# Changing an antibody Fv against a bacterial antibiotic biosynthesis monooxygenase

The target was a bacterial antibiotic biosynthesis monooxygenase, with this sequence: MVTIGMNYHVLEGKEDAFEGACKKVLEVMGGADGHDDSQIFRRIDGGEGAQYLIVSRWNDEGAFDEFVASDTFRKVTNWGSENILAGRPQHTTYHTQ

The starting Fv, numbered sequentially along each chain, was: VH: QVQLVESGGGLVKPGGSLRLSCAASGFTLSNSWTSWVRQAPGKGLEWVGRIVIVPSSYTTDYAAPVKGRFTFSRDDSKNTLYLQMSSLKTEDTALYYCTTEEIQSFDFGPPEEYWGQGTLVTVSS VL: DIQMTQSPSSLSASVGDRVTITCRASQSIDDDLNWYQQKPGKAPKFLIYAASNLAGGVPSRFRGSGSGTDFTLTISSLQPEDFATYYCQQYDDAPWTFGQGTKVEIK

Here is the predicted structure of the unmutated complex.
């Protein structure tokens, strides 16, 4: 079991666009081999701009790697993030202890 | 800085074989979508095929005119993809470009697509 | 295979003109469409992805629009460096076919 955590800073006024794009990605992930579950969280404490965390759980890193290389994933991620995100997000892969 | 360099083009007779190379620097081809696109002299762009490589597998797709005659391969130690061409025909004469996009995880960044300068293949008697 | 048809095949325009190029797909491709610019002797340059999003470093005078089967590339005020041939390409389904190109020439 691996967990992918991804942090996003969303430009002011682009929150609905970001959430809509992520809904499409979450739907596609739900059908992927080796996917366990994924959730999106919005930061609620006083930070500048809207911040989100996506937590995505997969049976192993190979299943995740195959998904991100798929045409299905590529098509749902070409949504013009430079107009929605305030910068390149960072991610971390975790293993269950 | 990302750079793609094609090589291996040249003059070959119909029915012959040739291997093109696409060598990359500044990123890893083994984690990318890579396509070959060709352009006959004075003509438009024609997609030839693609390869997508992941740690456990890869997929390839070829355009109908080249299917069964062209094959991708790779040499990870050189960060280089190859296009093996066989049973070449005069209509395969073209400038061959490689183009690539690095697979991006959940960063959702805009696609960054890179092109080489092309290598010329001439198939003539 | 999905066929991509561009119109016009060529056009003549002056610096400062508004230029419009169309691309039609033989079946719906949603918004899975790229636009490229190519100058003589050079590799194609990536302009637009997903029908309407500018690639990095592309000037804002370029605009893509459309979805489904009918797509448009517009240059709002043509500059000297914009005289080139433009191609659309669909990436909805392999093979990822190109349109035949539209040459934009100096009037």
């Amino acid at each position: 079991m691996v967990t992918i955590g991804m942090n996003y800073h969303v430009l002011e006024g682009k929150e609905d666009a970001f959430e809509g794009a992520c809904k499409k990605v979450l739907e596609v992930m739900g059908g992927a081999d080796g996917h366990d579950d994924s959730q999106i969280f919005r930061r609620i404490d006083g930070g500048e701009g809207a911040q989100y965390l996506i937590v995505s759980r997969w049976n192993d890193e190979g299943a995740f790697d195959e998904f991100v290389a798929s045409d299905t994933f590529r098509k749902v991620t070409n949504w013009g993030s430079e107009n929605i995100l305030a910068g390149r997000p960072q991610h971390t892969t975790y293993h269950t202890q | 800085q990302v750079q793609l360099v094609e090589s291996g083009g040249g003059l070959v007779k119909p029915g012959g074989s040739l291997r093109l190379s696409c060598a990359a620097s500044g990123f890893t081809l083994s984690n990318s979508w890579t396509s070959w696109v060709r352009q006959a002299p004075g003509k438009g762009l024609e997609w030839v095929g693609r390869i997508v490589i992941v740690p456990s597998s890869y997929t390839t797709d070829y355009a109908a005119p080249v299917k069964g005659r062209f094959t991708f391969s790779r040499d990870d130690s050189k960060n280089t993809l190859y296009l093996q061409m066989s049973s070449l025909k005069t209509e395969d004469t073209a400038l061959y470009y490689c183009t690539t996009e690095e697979i991006q995880s959940f960063d959702f960044g805009p696609p960054e697509e890179y092109w080489g300068q092309g290598t010329l293949v001439t198939v003539s008697s | 295979d999905i066929q991509m048809t561009q119109s016009p095949s060529s056009l003549s325009a002056s610096v400062g003109d508004r230029v419009t190029i169309t691309c039609r797909a033989s079946q719906s491709i949603d918004d899975d469409l790229n636009w490229y610019q190519q100058k003589p002797g050079k590799a194609p340059k990536f302009l637009i992805y997903a029908a309407s999003n500018l690639a990095g470093g592309v000037p804002s005078r370029f605009r893509g629009s459309g979805s489904g089967t009918d797509f448009t590339l517009t240059i709002s005020s043509l500059q000297p460096e914009d005289f080139a041939t433009y191609y659309c390409q669909q990436y909805d389904d392999a093979p990822w076919t190109f349109g035949q190109g539209t040459k934009v020439e100096i009037k």

All structures and effects on binding were computed, not measured, so each ranking is a prediction.

Design 1. Heavy-chain V54H, in CDR-H2, ranked about level with the starting design. Val54 had packed against Glu66 on a target helix, and histidine kept that contact while also reaching Ala69. This position seemed to have room for a larger, more polar side chain, but the added contact brought no clear benefit. The starting design remained the running best.

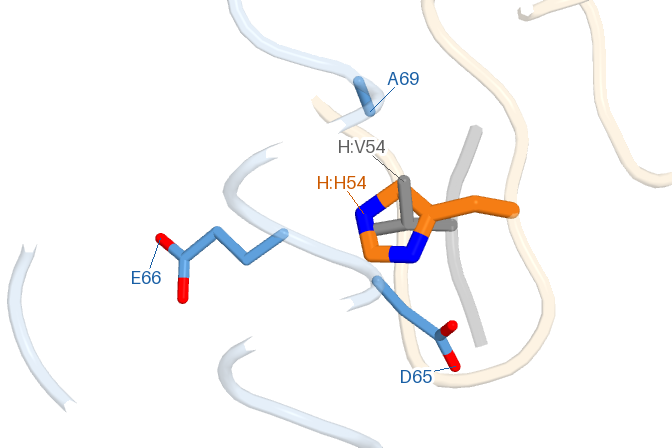
Heavy-chain V54H beside target Asp65, Glu66 and Ala69, with the old side chain gray, the new one orange and the target's residues blue. Here and below, any dashes link polar atoms that lie close in one sampled model; the text follows the consensus of the predictions, so the two can differ.

Design 2. Heavy-chain S56I in CDR-H2 and S105R in CDR-H3 left the ranking essentially unchanged. Ser56 had only grazed target Glu66, and isoleucine stayed similarly peripheral, near Gly62 and Glu66. Arg105 kept the serine's packing on target Phe64 and added a salt bridge to Asp65. Salt bridges open to water often yield little, which may have applied here. Neither change was kept.

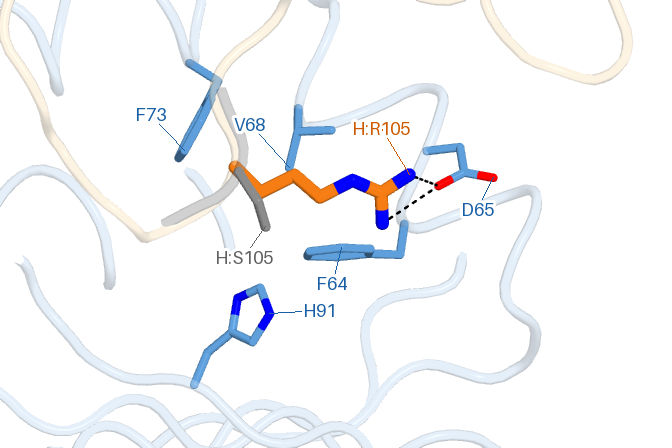
Heavy-chain S105R with target Phe64, Asp65, Val68, Phe73 and His91.

Design 3. With light-chain Y49W in the framework and N53T in CDR-L2, the design ranked alongside the running best. Tyr49 had packed on target loop residues Asn78 and Gly80 and hydrogen-bonded to Glu82. Tryptophan gave up that bond but extended the packing to Trp79, while Thr53 rested on Gly80 as asparagine had. Heavy-chain Pro55 also lost contact with target Asp65. Gains and losses may have cancelled, and the changes were dropped.

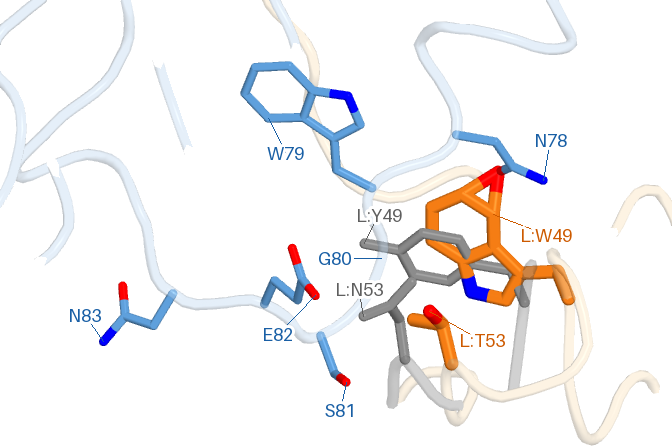
Light-chain Y49W and N53T beside the target stretch from Asn78 to Asn83.

Design 4. Heavy-chain R50N in CDR-H2, combined with F108Y in CDR-H3, ranked lower. Arg50 had formed a salt bridge with target Asp71. Phe108 had sat among target Tyr8, Val25, Phe73, Thr77 and Trp79, its backbone hydrogen-bonded to Ser81. The variant could not be placed confidently, so its contacts were unknown. Removing the charge or bringing a hydroxyl into a largely nonpolar site could each have been costly.

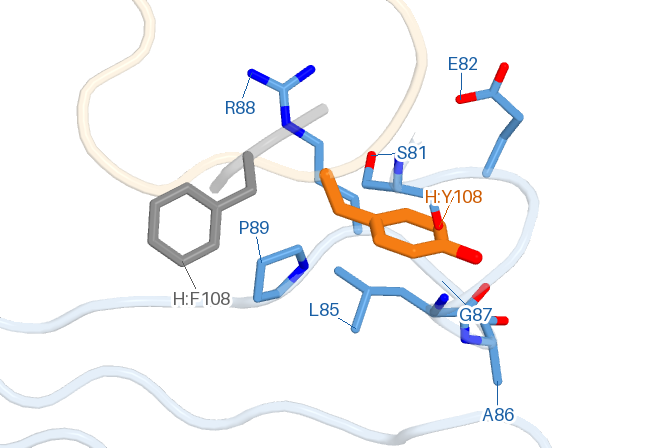
Heavy-chain F108Y, laid onto the earlier design's pose, with target Ser81, Glu82, Leu85, Arg88 and Pro89.

Design 5. Heavy-chain R50Y and F108T, at the same positions, ranked far lower than the running best. Again no reliable binding arrangement emerged. Tyrosine could not supply a positive charge for target Asp71, and threonine was probably too small to fill the space around Phe108, though the two effects could not be separated. Arg50 and Phe108 stayed.

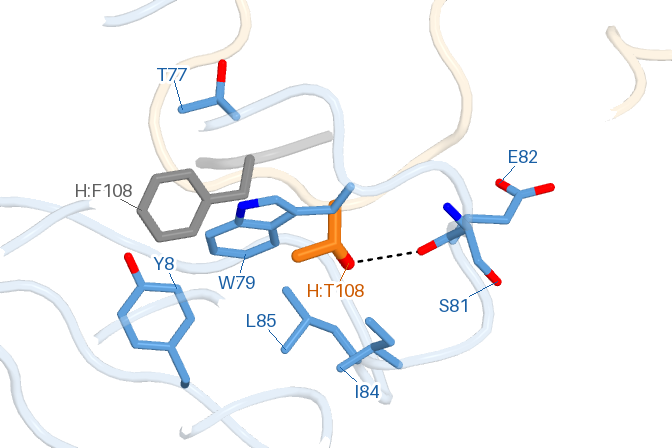
Heavy-chain F108T with target Tyr8, Thr77, Trp79, Ser81, Glu82, Ile84 and Leu85.

Design 6. The single heavy-chain change F106Y, in CDR-H3, ranked lower. Phe106 had occupied a pocket between the target's strands and helices, touching Met6, Met29, Ser56, Phe64 and Phe73, with a backbone hydrogen bond to Tyr8. Tyrosine retained only the packing on Met6 and Phe64. Its hydroxyl probably fitted poorly in this mostly hydrophobic space and shifted the residue. The change was discarded.

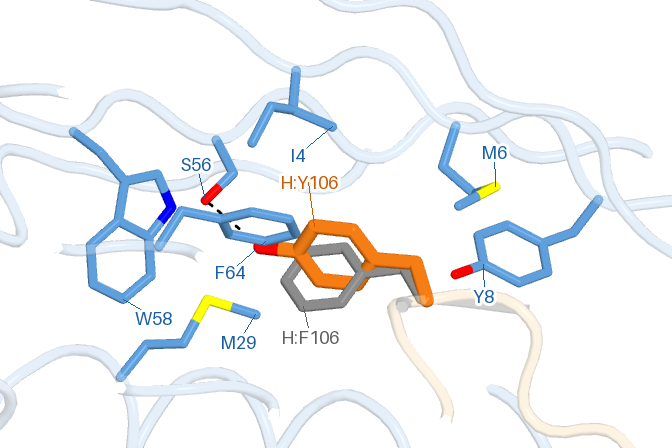
Heavy-chain F106Y among target Ile4, Met6, Tyr8, Met29, Ser56, Trp58 and Phe64.

Design 7. Heavy-chain W33Y, in CDR-H1, ranked higher and became the running best. Tyrosine preserved the tryptophan's packing on target Ala69 and Arg74 and added a hydrogen bond to the Ala69 backbone, a plausible source of the gain. Elsewhere, heavy-chain Ser57 hydrogen-bonded to target Glu66 and Phe106 reached Val68. Heavy-chain Val52 loosened from target Ala69, Phe108 lost Val25, and Arg50 came close to the like-charged Arg74.

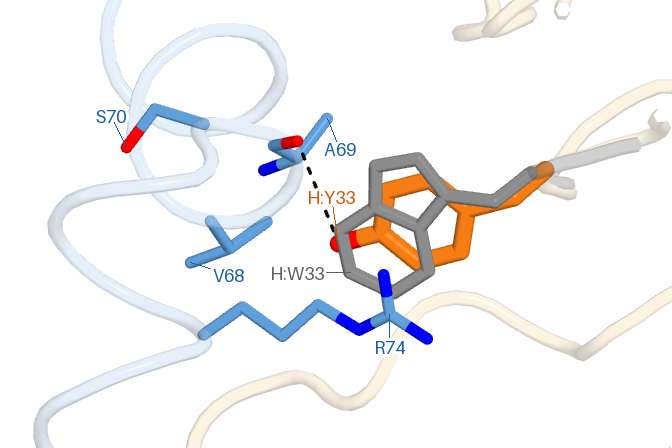
Heavy-chain W33Y beside target Val68, Ala69, Ser70 and Arg74.

Design 8. Adding heavy-chain V52I, in CDR-H2, gave a design that ranked below the running best. Valine and isoleucine both only brushed target Ala69, so the extra carbon gained nothing. Heavy-chain Phe106 lost its packing on target Val68, and light-chain Asn53 lost Gly80. The local contacts did not explain the decline, and Val52 was retained.

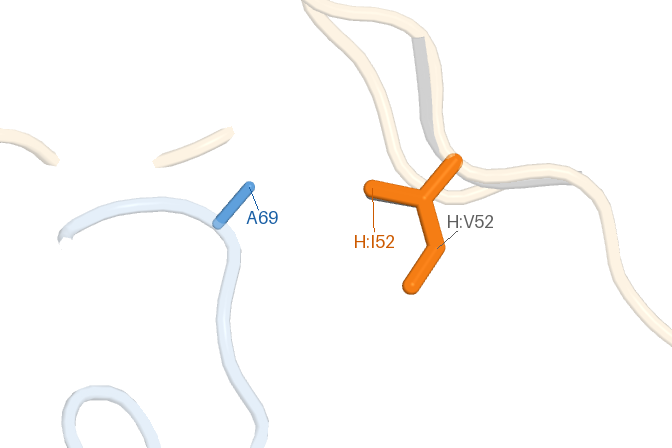
Heavy-chain V52I next to target Ala69.

Design 9. Heavy-chain E101R and F106A, both in CDR-H3, ranked far lower. The model could not settle on a dependable complex. Glu101 had made a salt bridge with target Arg74, so arginine would have turned attraction into repulsion, while alanine would have left the Phe106 pocket largely empty. Either could have accounted for the fall, and neither was kept.

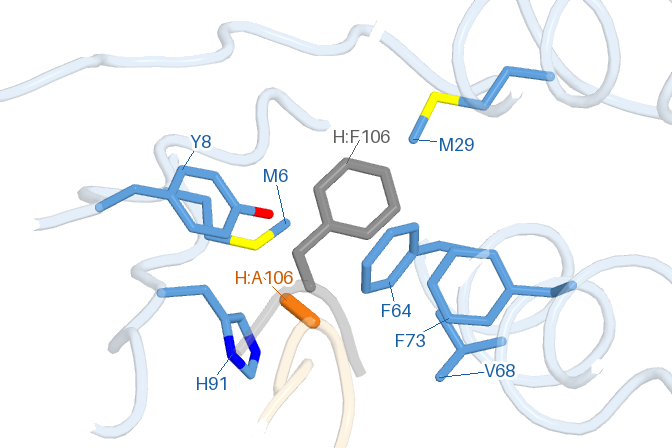
Heavy-chain F106A with target Met6, Tyr8, Met29, Phe64, Val68, Phe73 and His91.

Design 10. Heavy-chain R50L, made alone, also ranked far lower. Leucine had no lasting contact with the target, and the salt bridge to Asp71 disappeared. So did the contacts of heavy-chain Ser57 with target Glu66 and of Phe106 with Val68. The salt bridge apparently outweighed any repulsion from target Arg74, consistent with designs 4 and 5, which had also removed this charge. Arg50 stayed.

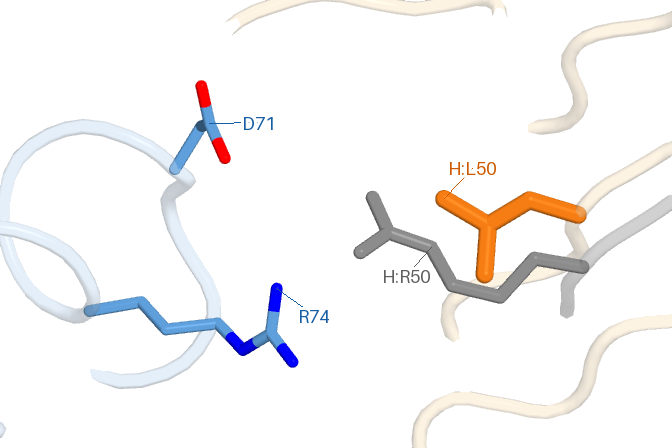
Heavy-chain R50L with target Asp71 and Arg74.

Design 11. Heavy-chain I103V in CDR-H3, paired with light-chain N53I, ranked lower. Val103 still packed on target Val68 and Ala69, although with less nonpolar surface than isoleucine. Light-chain residue 53 switched from target Gly80 to Trp79, and Tyr49 lost Gly80 too, while heavy-chain Phe108 regained Val25. Thinner packing on the helix or a poorer fit along the loop may have been responsible. Both changes were dropped.

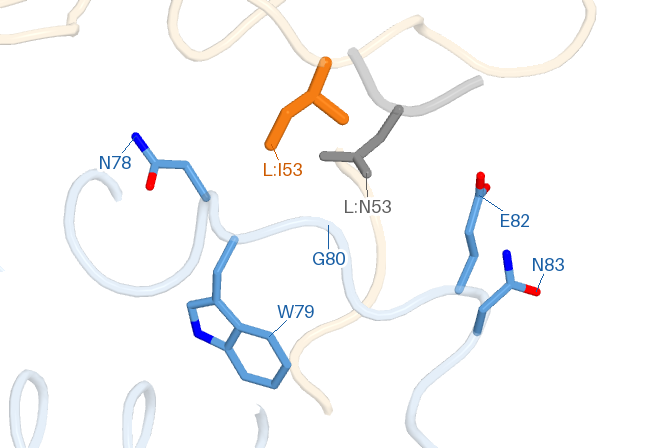
Light-chain N53I with target Asn78, Trp79, Gly80, Glu82 and Asn83.

Design 12. The heavy-chain pair V52D and S105D ranked far below the running best. Both positions made only glancing contacts before and after, residue 52 near target Ala69 and residue 105 near Val68 and Phe73. Heavy-chain Tyr33 moved its hydrogen bond from the target's Ala69 backbone to that of Val68, and CDR-H2 contacts shifted along the helix. Unpaired negative charges beside nonpolar surface, near an already acidic helix, were a likely burden. Neither was carried forward.

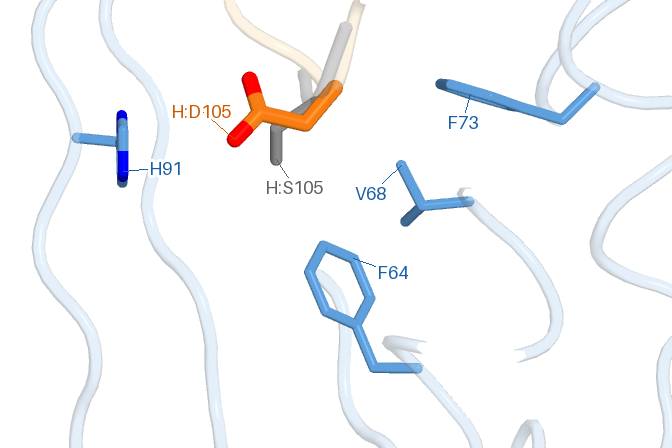
Heavy-chain S105D with target Phe64, Val68, Phe73 and His91.

Design 13. Heavy-chain V54I with F106L ranked higher, giving a new running best. Ile54 packed on target Asp65 and Glu66, where valine had by then packed only on Asp65. Leu106 kept target Met6, Met29, Phe64, Phe73 and the backbone bond to Tyr8, but no longer reached Ile54, Ser56 or Val68. Heavy-chain Phe108 recovered target Val25 and light-chain Asn53 bonded to the Asn78 backbone, while heavy-chain Ser57 lost Glu66. Neither change could be credited alone, but the pocket evidently accepted a nonaromatic hydrophobic residue.

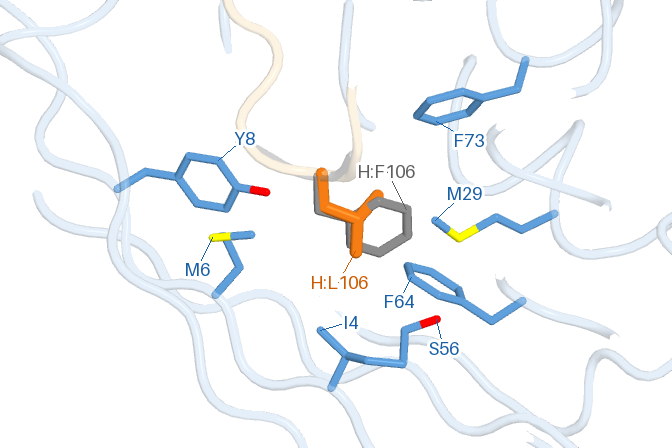
Heavy-chain F106L among target Ile4, Met6, Tyr8, Met29, Ser56, Phe64 and Phe73.

Design 14. Heavy-chain E102K and Q104R, in CDR-H3, ranked higher, and both joined the running best. Gln104 had merely skimmed target Val68 and Phe73, whereas the longer arginine hydrogen-bonded to Thr77 and Asn78. Residue 102 had no persistent target contact as glutamate or lysine, and heavy-chain Leu106 lost its packing on target Met6. The new bonds offered the most direct explanation, but the charge reversal at 102 could also have contributed.

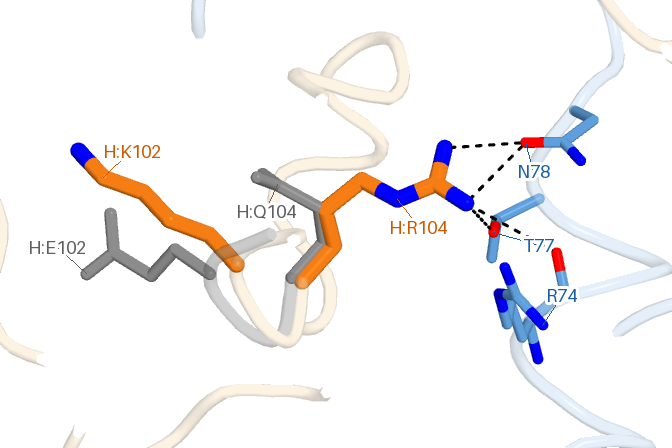
Heavy-chain Q104R and E102K with target Arg74, Thr77 and Asn78.

Design 15. Heavy-chain R104G together with light-chain Y91T, in CDR-L3, ranked far lower. Glycine forfeited the bonds to target Thr77 and Asn78. Light-chain Tyr91 had packed on target Lys75 and bonded to Asn78, but threonine bonded to Arg74 instead. Light-chain Asn53 lost its bond to Asn78 as well. Dismantling the network around this target residue probably cost more than new packing by light-chain Tyr49 and Trp96 could repay. The running best stood.

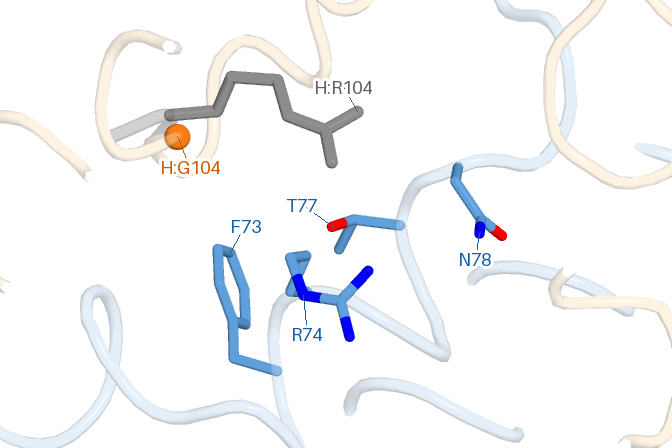
Heavy-chain R104G with target Phe73, Arg74, Thr77 and Asn78.

Design 16. Heavy-chain D107R in CDR-H3 and light-chain N53G produced a much lower ranking. Arg107 still packed on target Pro89, but the aspartate's salt bridge with Arg88 became a meeting of like charges. Light-chain Gly53 could not maintain the bond to the target's Asn78 backbone. Heavy-chain Arg104 also lost target Thr77, and Phe108 lost Ile54 and Phe73. Repulsion may have displaced CDR-H3, although it was not tested alone. Both changes were discarded.

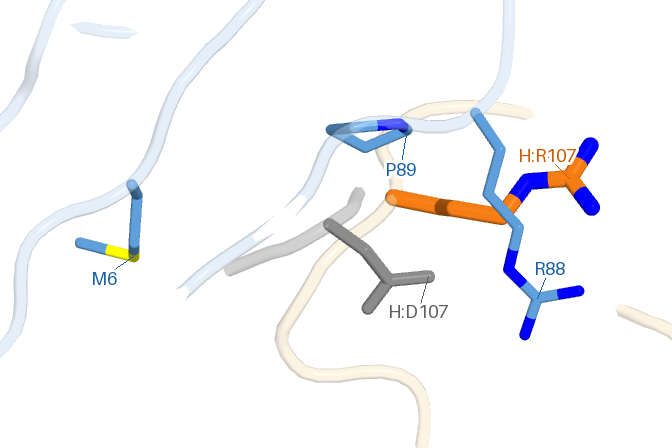
Heavy-chain D107R with target Met6, Arg88 and Pro89.

Design 17. Heavy-chain L106S ranked far lower than the running best. Serine preserved the backbone bond to target Tyr8 but exchanged packing on Met29, Phe64 and Phe73 for contact with Met6 and His91. Heavy-chain Arg104 lost target Thr77, Phe108 lost Ile54, and light-chain Asn53 lost its bond to Asn78. The backbone bond was apparently insufficient without a sizeable hydrophobic side chain in the pocket, so Leu106 stayed.

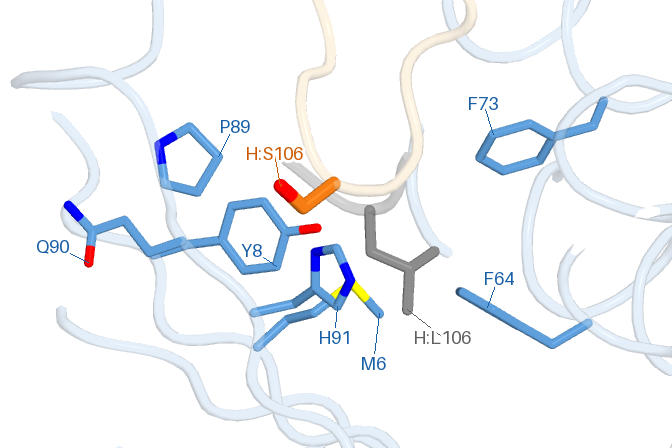
Heavy-chain L106S with target Met6, Tyr8, Phe64, Phe73, Pro89, Gln90 and His91.

The best overall was design 14, which ranked far higher than the start and had a confidently predicted interface. It carried heavy-chain W33Y, V54I, E102K, Q104R and F106L with an unchanged light chain: VH: QVQLVESGGGLVKPGGSLRLSCAASGFTLSNSYTSWVRQAPGKGLEWVGRIVIIPSSYTTDYAAPVKGRFTFSRDDSKNTLYLQMSSLKTEDTALYYCTTEKIRSLDFGPPEEYWGQGTLVTVSS VL: DIQMTQSPSSLSASVGDRVTITCRASQSIDDDLNWYQQKPGKAPKFLIYAASNLAGGVPSRFRGSGSGTDFTLTISSLQPEDFATYYCQQYDDAPWTFGQGTKVEIK

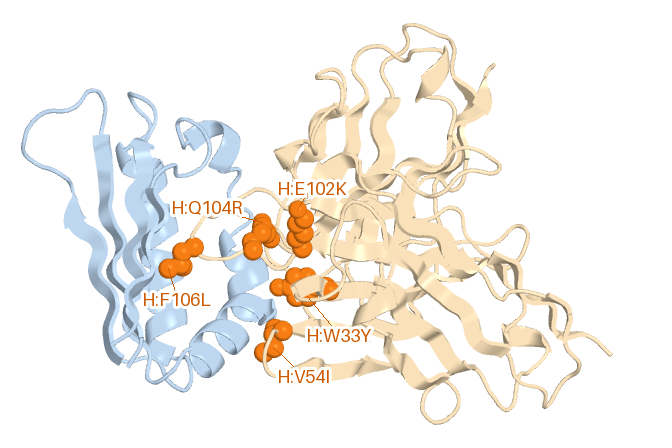
The whole final complex, with the target pale blue, the binder pale orange and the side chains that differ from the start as orange spheres.

Against this target, the predictions favored hydrophobic anchors in CDR-H3: leucine or phenylalanine at heavy-chain 106, against target Met29, Phe64 and Phe73, and phenylalanine at 108, against Tyr8, Val25 and Trp79. On the helix bearing target Ala69, they favored heavy-chain Tyr33, which combined packing with a hydrogen bond, and the best design also placed isoleucines at 54 and 103.

Around these anchors, the predictions favored complementary charges, most clearly heavy-chain Arg50 opposite target Asp71. Heavy-chain Glu101 paired with target Arg74, heavy-chain Asp107 with Arg88, and light-chain Asp92 with Lys75. They also favored hydrogen-bonding side chains around target Asn78, supplied by heavy-chain Arg104 and light-chain Asn53 and Tyr91, although these were only changed in pairs.

Single changes argued against tyrosine or serine at heavy-chain 106, loss of the charge at 50, and isoleucine at 52. Paired changes suggested also avoiding polar replacements at heavy-chain 108, charge reversals at 101 and 107, aspartates at 52 and 105, and shortened side chains around target Asn78.